A protein surface rich in arginine and lysine poses a double problem: its charges need partners or water, while its exposed hydrocarbon needs cover. The site considered here, on a NIPSNAP family protein from Bryobacterales, mixes such basic residues with valines, threonines and tryptophans. The binder is a nanobody.

Target sequence: MLKKLLLASLLMTTMTFAADTRIYELRTYRTLDGRLDALMTRFRDHTLRLFEKHGMENLGYWVPEDQPNTLIYLLGHKSKEAGMKSWADFQKDTDWVKARTASEVSGKIVEKVDRVWLSPTDFSKMK

Starting binder: EVQLVESGGGLVQAGGSLRLSCAASGFTVSTAVSTWYRQAPGKEREWVAAILPGGDTAYADSVKGRFTISRDNSKNTVYLQMNSLKPEDTAVYYCNVFELDSDETSPTYWGQGTQVTVSS

Predicted structure:
């Protein structure tokens, strides 16, 4: 009886710990020439807040040292399924549509986006 | 080929009304975001209103309660009903459409604009 209770407690603990692991999403935005500043302004003033509103955790934002017109950022999600729902809800948010359309009064900003869904490894500090 | 044709602009007295139309061909408005912008002489272009595929709408503070954006999917046309017009509403009005996506890579399309002039 005691061994069954200890085993069940360990299984519950193991399952709970595994369910807390985040899924990460790396996005690389390539802008049209001269449009990176407009993109960064929109992210700074609107997009980061709207990501958090929809359950997407902002983890880091970078520009490459030797690639122009490029913004790279990392998001955290509770799961890939949750992340896909967050994106669906985000793109339909009227505050987002307002921010995007206002930023594009002088034309399109984004030329290309690459996206990679990432599972953490056991040797990553970020989990 | 995508074409957006704006119409319905003109000269109107302050307090009057106009309805702008944006008729689309080669593009389906029912699954898209449609937006009205305006540009007054000597000013930067500004956002006026948007309608989303699900029918949700948003407005600039300067036009809230006076302007209504709408869509007729059967005519593939977006409208801007402008009531209680003021001289400061004088501008060229532009229609813009794009498909929703999370990557923002869908093309955006602009109409040629229609002039609205509100006399005092």
């Amino acid at each position: 009886m005691l061994k069954k209770l200890l085993l069940a407690s360990l299984l519950m603990t193991t399952m709970t710990f595994a369910a807390d692991t985040r899924i990460y999403e790396l996005r690389t935005y390539r802008t049209l020439d001269g449009r990176l500043d407009a993109l960064m302004t929109r992210f700074r003033d609107h997009t980061l807040r709207l990501f958090e509103k929809h359950g997407m955790e902002n983890l880091g934002y970078w520009v490459p040292e030797d690639q122009p017109n490029t913004l790279i950022y990392l998001l955290g999600h509770k799961s890939k399924e949750a992340g896909m729902k967050s994106w669906a809800d985000f793109q339909k948010d009227t505050d987002w549509v307002k921010a995007r359309t206002a930023s594009e009064v002088s034309g399109k900003i984004v030329e290309k986006v690459d996206r990679v869904w990432l599972s953490p490894t056991d040797f990553s500090k970020m989990k | 080929e995508v074409q957006l044709v704006e119409s319905g602009g003109g000269l109107v007295q302050a307090g009057g009304s106009l309805r702008l139309s944006c008729a689309a061909s080669g593009f389906t408005v029912s699954t898209a975001v449609s937006t009205w912008y305006r540009q007054a002489p000597g000013k930067e272009r500004e956002w006026v209103a948007a309608i989303l595929p699900g029918g949700d709408t948003a407005y600039a503070d300067s036009v809230k309660g006076r302007f209504t954006i709408s869509r007729d999917n059967s005519k593939n046309t977006v409208y801007l009903q402008m009531n209680s017009l003021k001289p400061e509403d004088t501008a060229v009005y532009y229609c813009n459409v794009f498909e929703l996506d999370s990557d923002e890579t869908s093309p955006t399309y602009w109409g040629q604009g229609t002039q609205v002039t509100v006399s005092s």

All structures and binding outcomes here are computed, and none is measured. Each variant is compared with the parent sequence, the best design so far.

## Variant 1: E104M

Relative to the parent sequence, E104M is predicted to bind far worse. Binder E104, in CDR3, forms a salt bridge with target R42 and rests against target W96, R100 and V110. Methionine yields no reliable pose, suggesting that the charge matters despite the target's own E104 nearby.

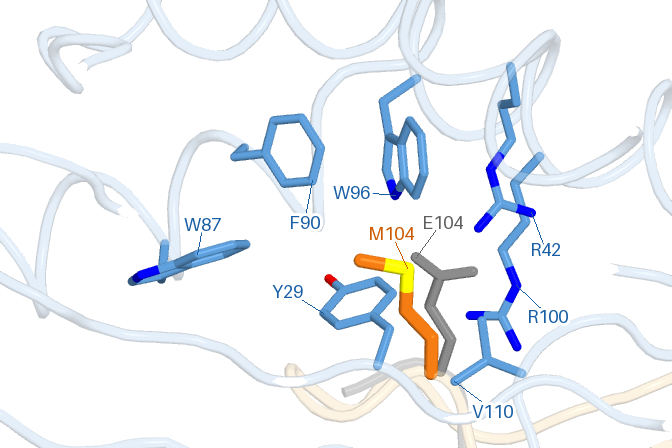
E104M, with the old side chain gray, the new one orange, and target residues including R42, W96 and R100 blue. These views use one predicted model apiece and draw its polar contacts as dashes; the description keeps to bonds found in a majority of the models.

## Variant 2: F98D

Once F98D is introduced, the nanobody is expected to bind more weakly. The CDR3 phenylalanine lies against target R100 and T101. Aspartate pairs with that arginine but approaches target E104, so lost packing and repulsion may outweigh the new salt bridge.

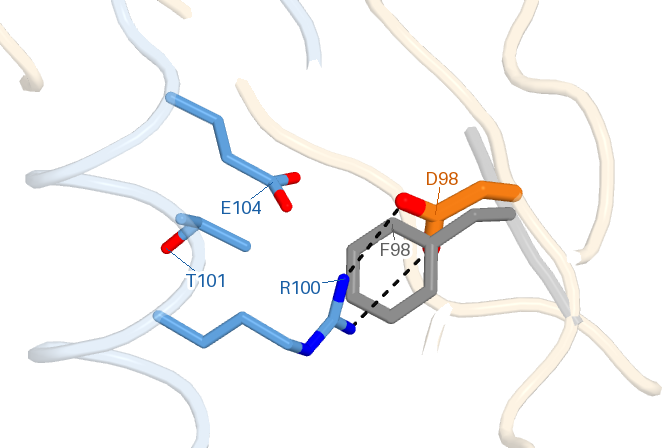
F98D beside target R100, T101 and E104.

## Variant 3: T35N

Under T35N, the modelled interface becomes much weaker. This CDR1 threonine touches target T101, whereas the asparagine variant cannot be placed with confidence. A more polar amide may suit the spot poorly.

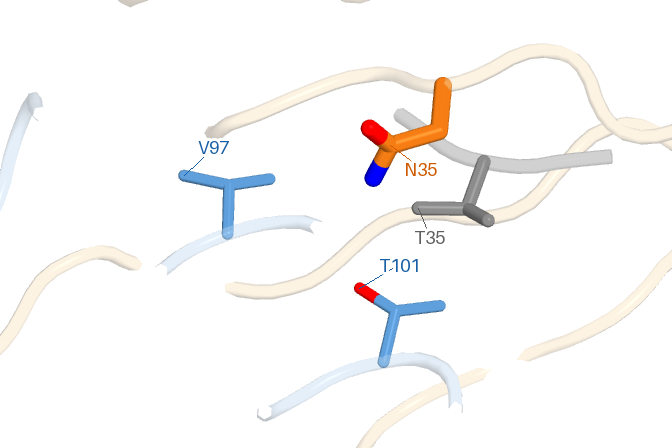
T35N with target V97 and T101.

## Variant 4: A58Q

There is reason to expect that A58Q weakens binding. In CDR2, alanine only grazes target T94, while glutamine settles against it. Contacts shift elsewhere, and the losses, including binder T35 and W47 interactions with target T101, may outweigh the gains.

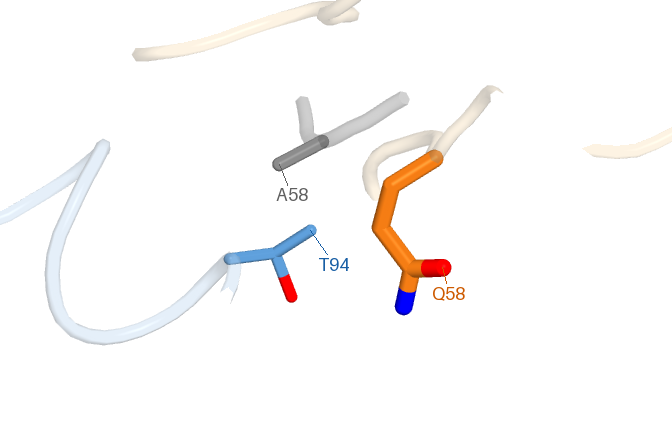
A58Q beside target T94.

## Variant 5: T105S

With T105S, predicted binding is roughly preserved. The CDR3 threonine touches target K112, and its backbone hydrogen-bonds to target K108. Serine merely brushes K108, so those contacts seem dispensable here. The parent sequence stays unchanged.

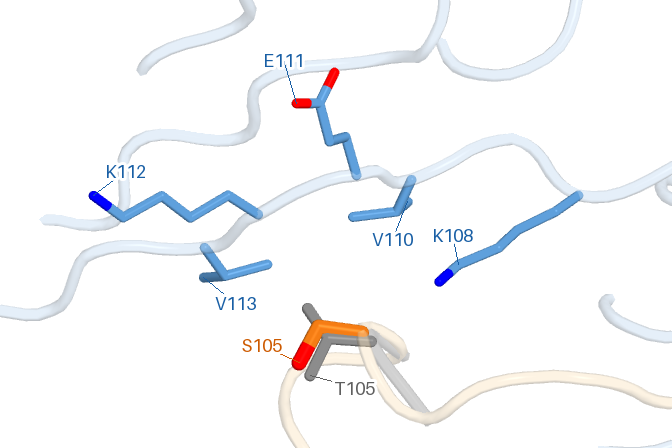
T105S near target K108, K112 and V113.

## Variant 6: V33Y

Compared with the parent sequence, V33Y is predicted to bind worse. The CDR1 valine covers target V97. With tyrosine the binder docks differently, and the new side chain meets target M84 and hydrogen-bonds to its backbone. The ring may be too large for the original arrangement.

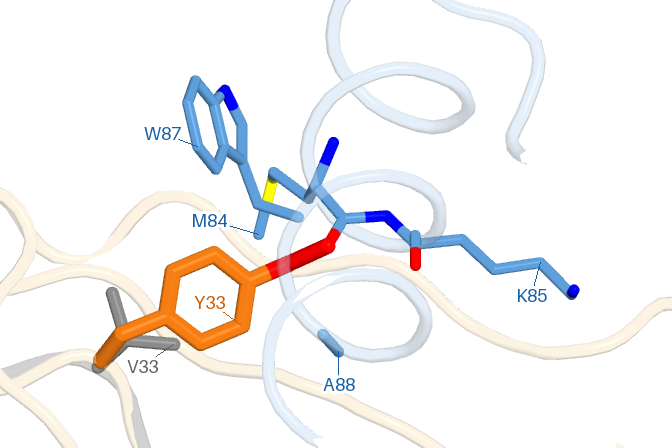
V33Y near target M84, K85, W87 and A88, with the old binder laid onto the new pose.

## Variant 7: D101Y

Once D101Y is introduced, modelled binding tightens. The CDR3 aspartate skims target Q91 and R100, and tyrosine only skims Q91, so direct contacts explain little. The benefit may be indirect: binder D56 and E104 gain hydrogen bonds to target T94 and Y29, respectively, and binder L100 reaches target K92, although other loop contacts lapse. D101Y is carried forward.

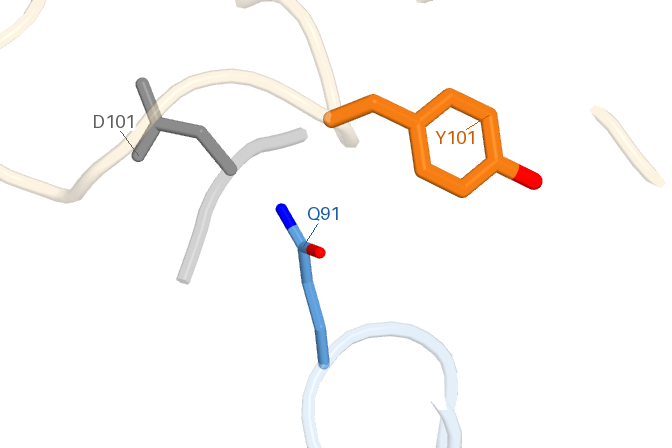
D101Y beside target Q91, with the old binder laid onto the new pose.

## Variant 8: T105N

Under T105N, the interface is predicted to become far weaker. Threonine's backbone bond to target K108 and packing against target E111 and K112 give way to contact with target V110. Binder D56, A58 and L100 also lose contacts. Since serine is tolerated in the earlier parent, this wider disturbance may be the cause.

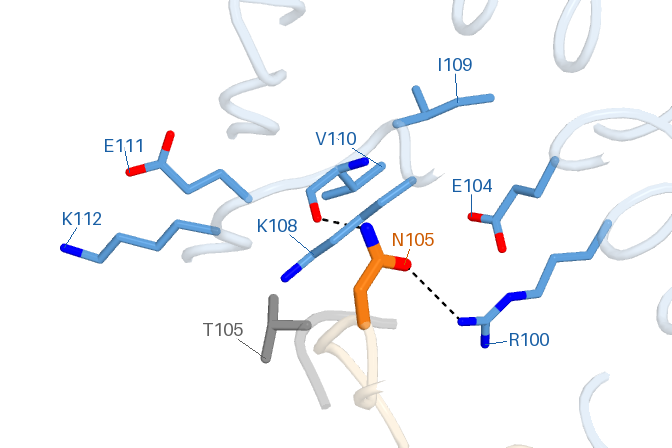
T105N near target K108, V110, E111 and K112.

## Variant 9: F98S

We can expect F98S to weaken binding greatly. Serine hydrogen-bonds to target R100 but gives up the ring's packing against target R100 and T101. As with aspartate, a polar contact seems a poor substitute for a broad surface.

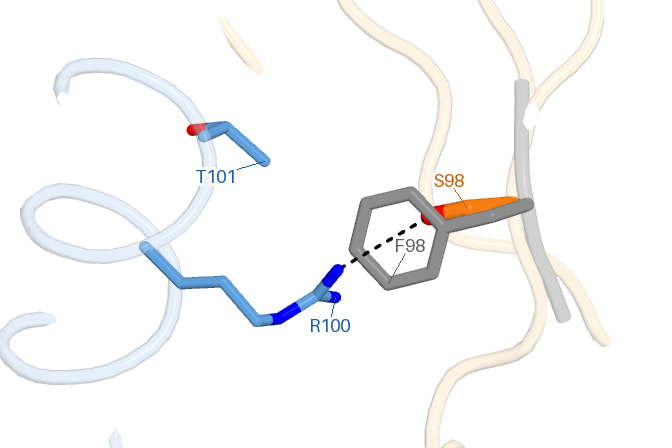
F98S with target R100 and T101.

## Variant 10: V33D, D56P, D103F, T105S

With V33D, D56P, D103F and T105S together, predicted binding is sharply diminished. In the parent, binder V33 covers target V97, D56 bonds to target T94, D103 grazes target R100, and T105 bonds to target K108. No dependable pose remains. A charge facing valine or a proline constraining CDR2 could hurt, but neither is tested alone.

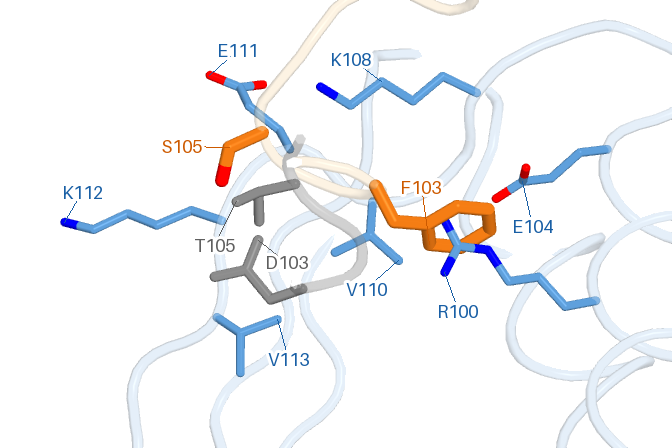
T105S and D103F near target R100, K108 and K112, with the variant laid onto the earlier design's pose.

## Variant 11: F98Y

Relative to the parent sequence, F98Y is predicted to bind better. Tyrosine keeps the ring against target R100 and T101, and its hydroxyl has no evident partner. The gain may come from CDR3 settling: binder Y101 now touches target A88, and the backbones of binder Y101 and S102 bond to target Q91 and R100. Binder D56 loses its hydrogen bond. F98Y joins the parent sequence.

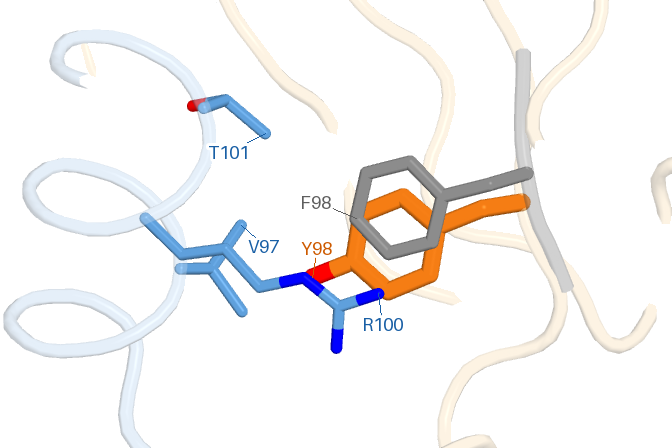
F98Y beside target V97, R100 and T101.

## Variant 12: S102I, D103W, T105W, T108N

Once S102I, D103W, T105W and T108N are introduced, the nanobody is expected to bind far more weakly. In the parent, binder S102 and D103 make backbone bonds to target R100, T105 makes one to target K108, and T108 skims target E104. The variant has no trustworthy pose. Added bulk may distort CDR3, though no single mutation can be blamed.

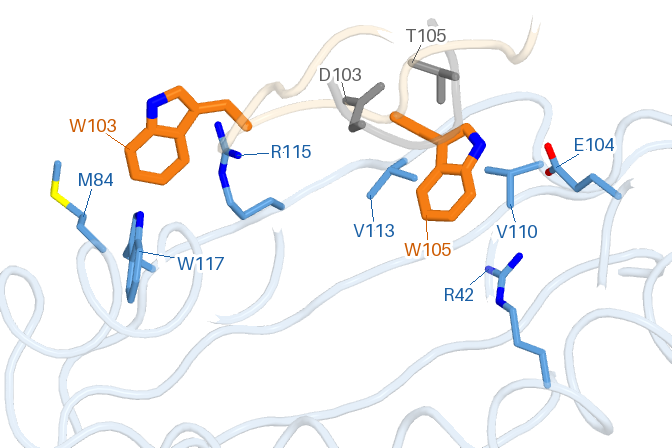
T105W and D103W with target residues including R42, V113, R115 and W117.

## Variant 13: A58V, S102D, T105N, P107D

Under A58V, S102D, T105N and P107D, the computed interface becomes stronger. Binder V58 retains alanine's contact with target K98, and D102 replaces a backbone bond to target R100 with a salt bridge. Binder N105 leaves target K108 and bonds to the backbone of target V113, while D107 brushes K108, where proline had no steady contact. Binder D103 also gains a salt bridge with target R27.

Better charge pairing is a plausible explanation, but no mutation is isolated. T105N, harmful alone in an earlier parent, apparently depends on context or is offset by its companions. All four are carried forward.

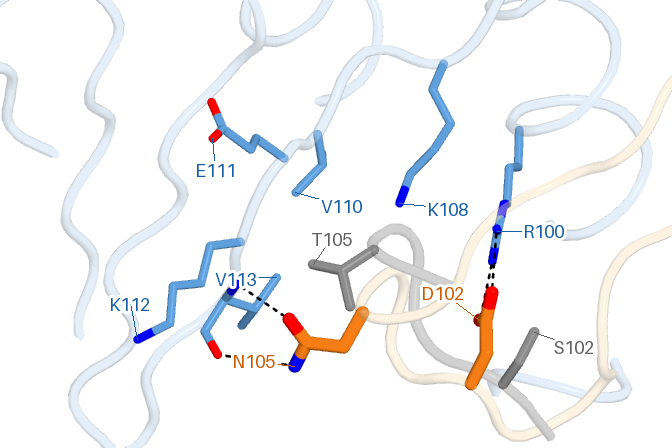
T105N and S102D near target R100, K108 and V113.

## Variant 14: T57R

There is reason to expect that T57R leaves binding about the same. This CDR2 threonine hardly reaches target T94, and arginine finds no lasting partner, probably facing solvent. The mutation is not kept.

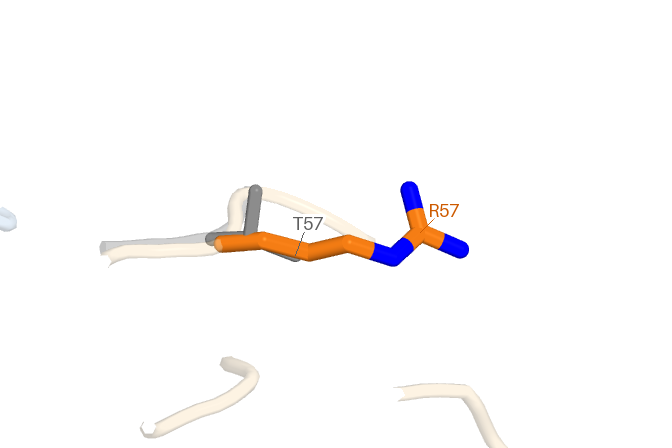
T57R, with no target residue close enough to draw.

## Variant 15: T57R, Y98R, L100E, D103Y

With T57R, Y98R, L100E and D103Y, predicted binding is greatly diminished. Binder R57 again lacks a partner. R98 pairs with target E104 but puts positive charge beside target R100 in place of the ring. Binder residue 100 moves from target K92 to Q91, and Y103 trades the salt bridge with target R27 for packing against target W87, Q91 and R115. Poorer charge matching and the missing ring may both contribute.

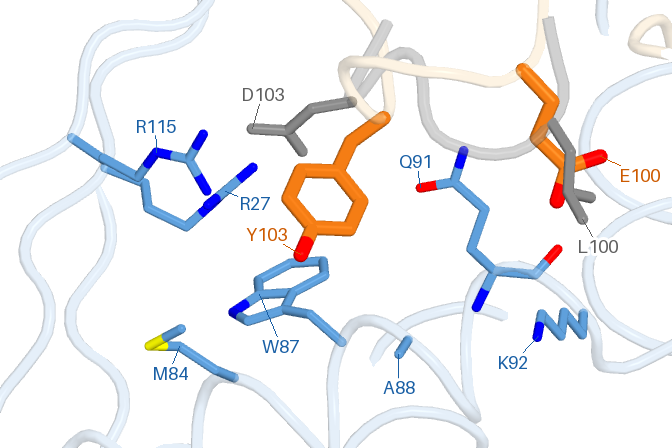
D103Y and L100E near target R27, W87, Q91, K92 and R115.

## What this target wants

The best design is variant 13, which carries A58V, F98Y, D101Y, S102D, T105N and P107D. It has a confidently modelled interface and is predicted to bind far better than the start.

Final binder: EVQLVESGGGLVQAGGSLRLSCAASGFTVSTAVSTWYRQAPGKEREWVAAILPGGDTVYADSVKGRFTISRDNSKNTVYLQMNSLKPEDTAVYYCNVYELYDDENSDTYWGQGTQVTVSS

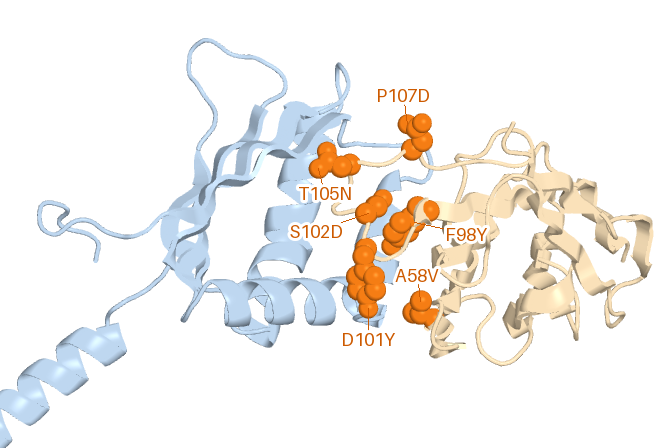
The final complex, with the target pale blue, the binder pale orange, and side chains that differ from the start as orange spheres.

The predictions favor an acidic CDR3 facing the target's arginines: binder D102, D103 and E104 pair with target R100, R27 and R42, respectively, though only E104 is tested alone. They also favor an aromatic ring at binder position 98, preferably tyrosine, and tyrosine over aspartate at 101.

Along the target helix, they favor compact binder V33 and T35 against target V97 and T101. Binder Y37, R45, W47 and L52 supply further contacts but are never varied. Binder position 57 seems to matter little, while 105 must be judged with its neighbors.

The changes to avoid are removing the charge at binder 104, trading the ring at 98 for a polar contact, and placing tyrosine at 33, asparagine at 35 or glutamine at 58. Aromatic residues at 103 also deserve caution, although their poor predictions all come from combined mutations.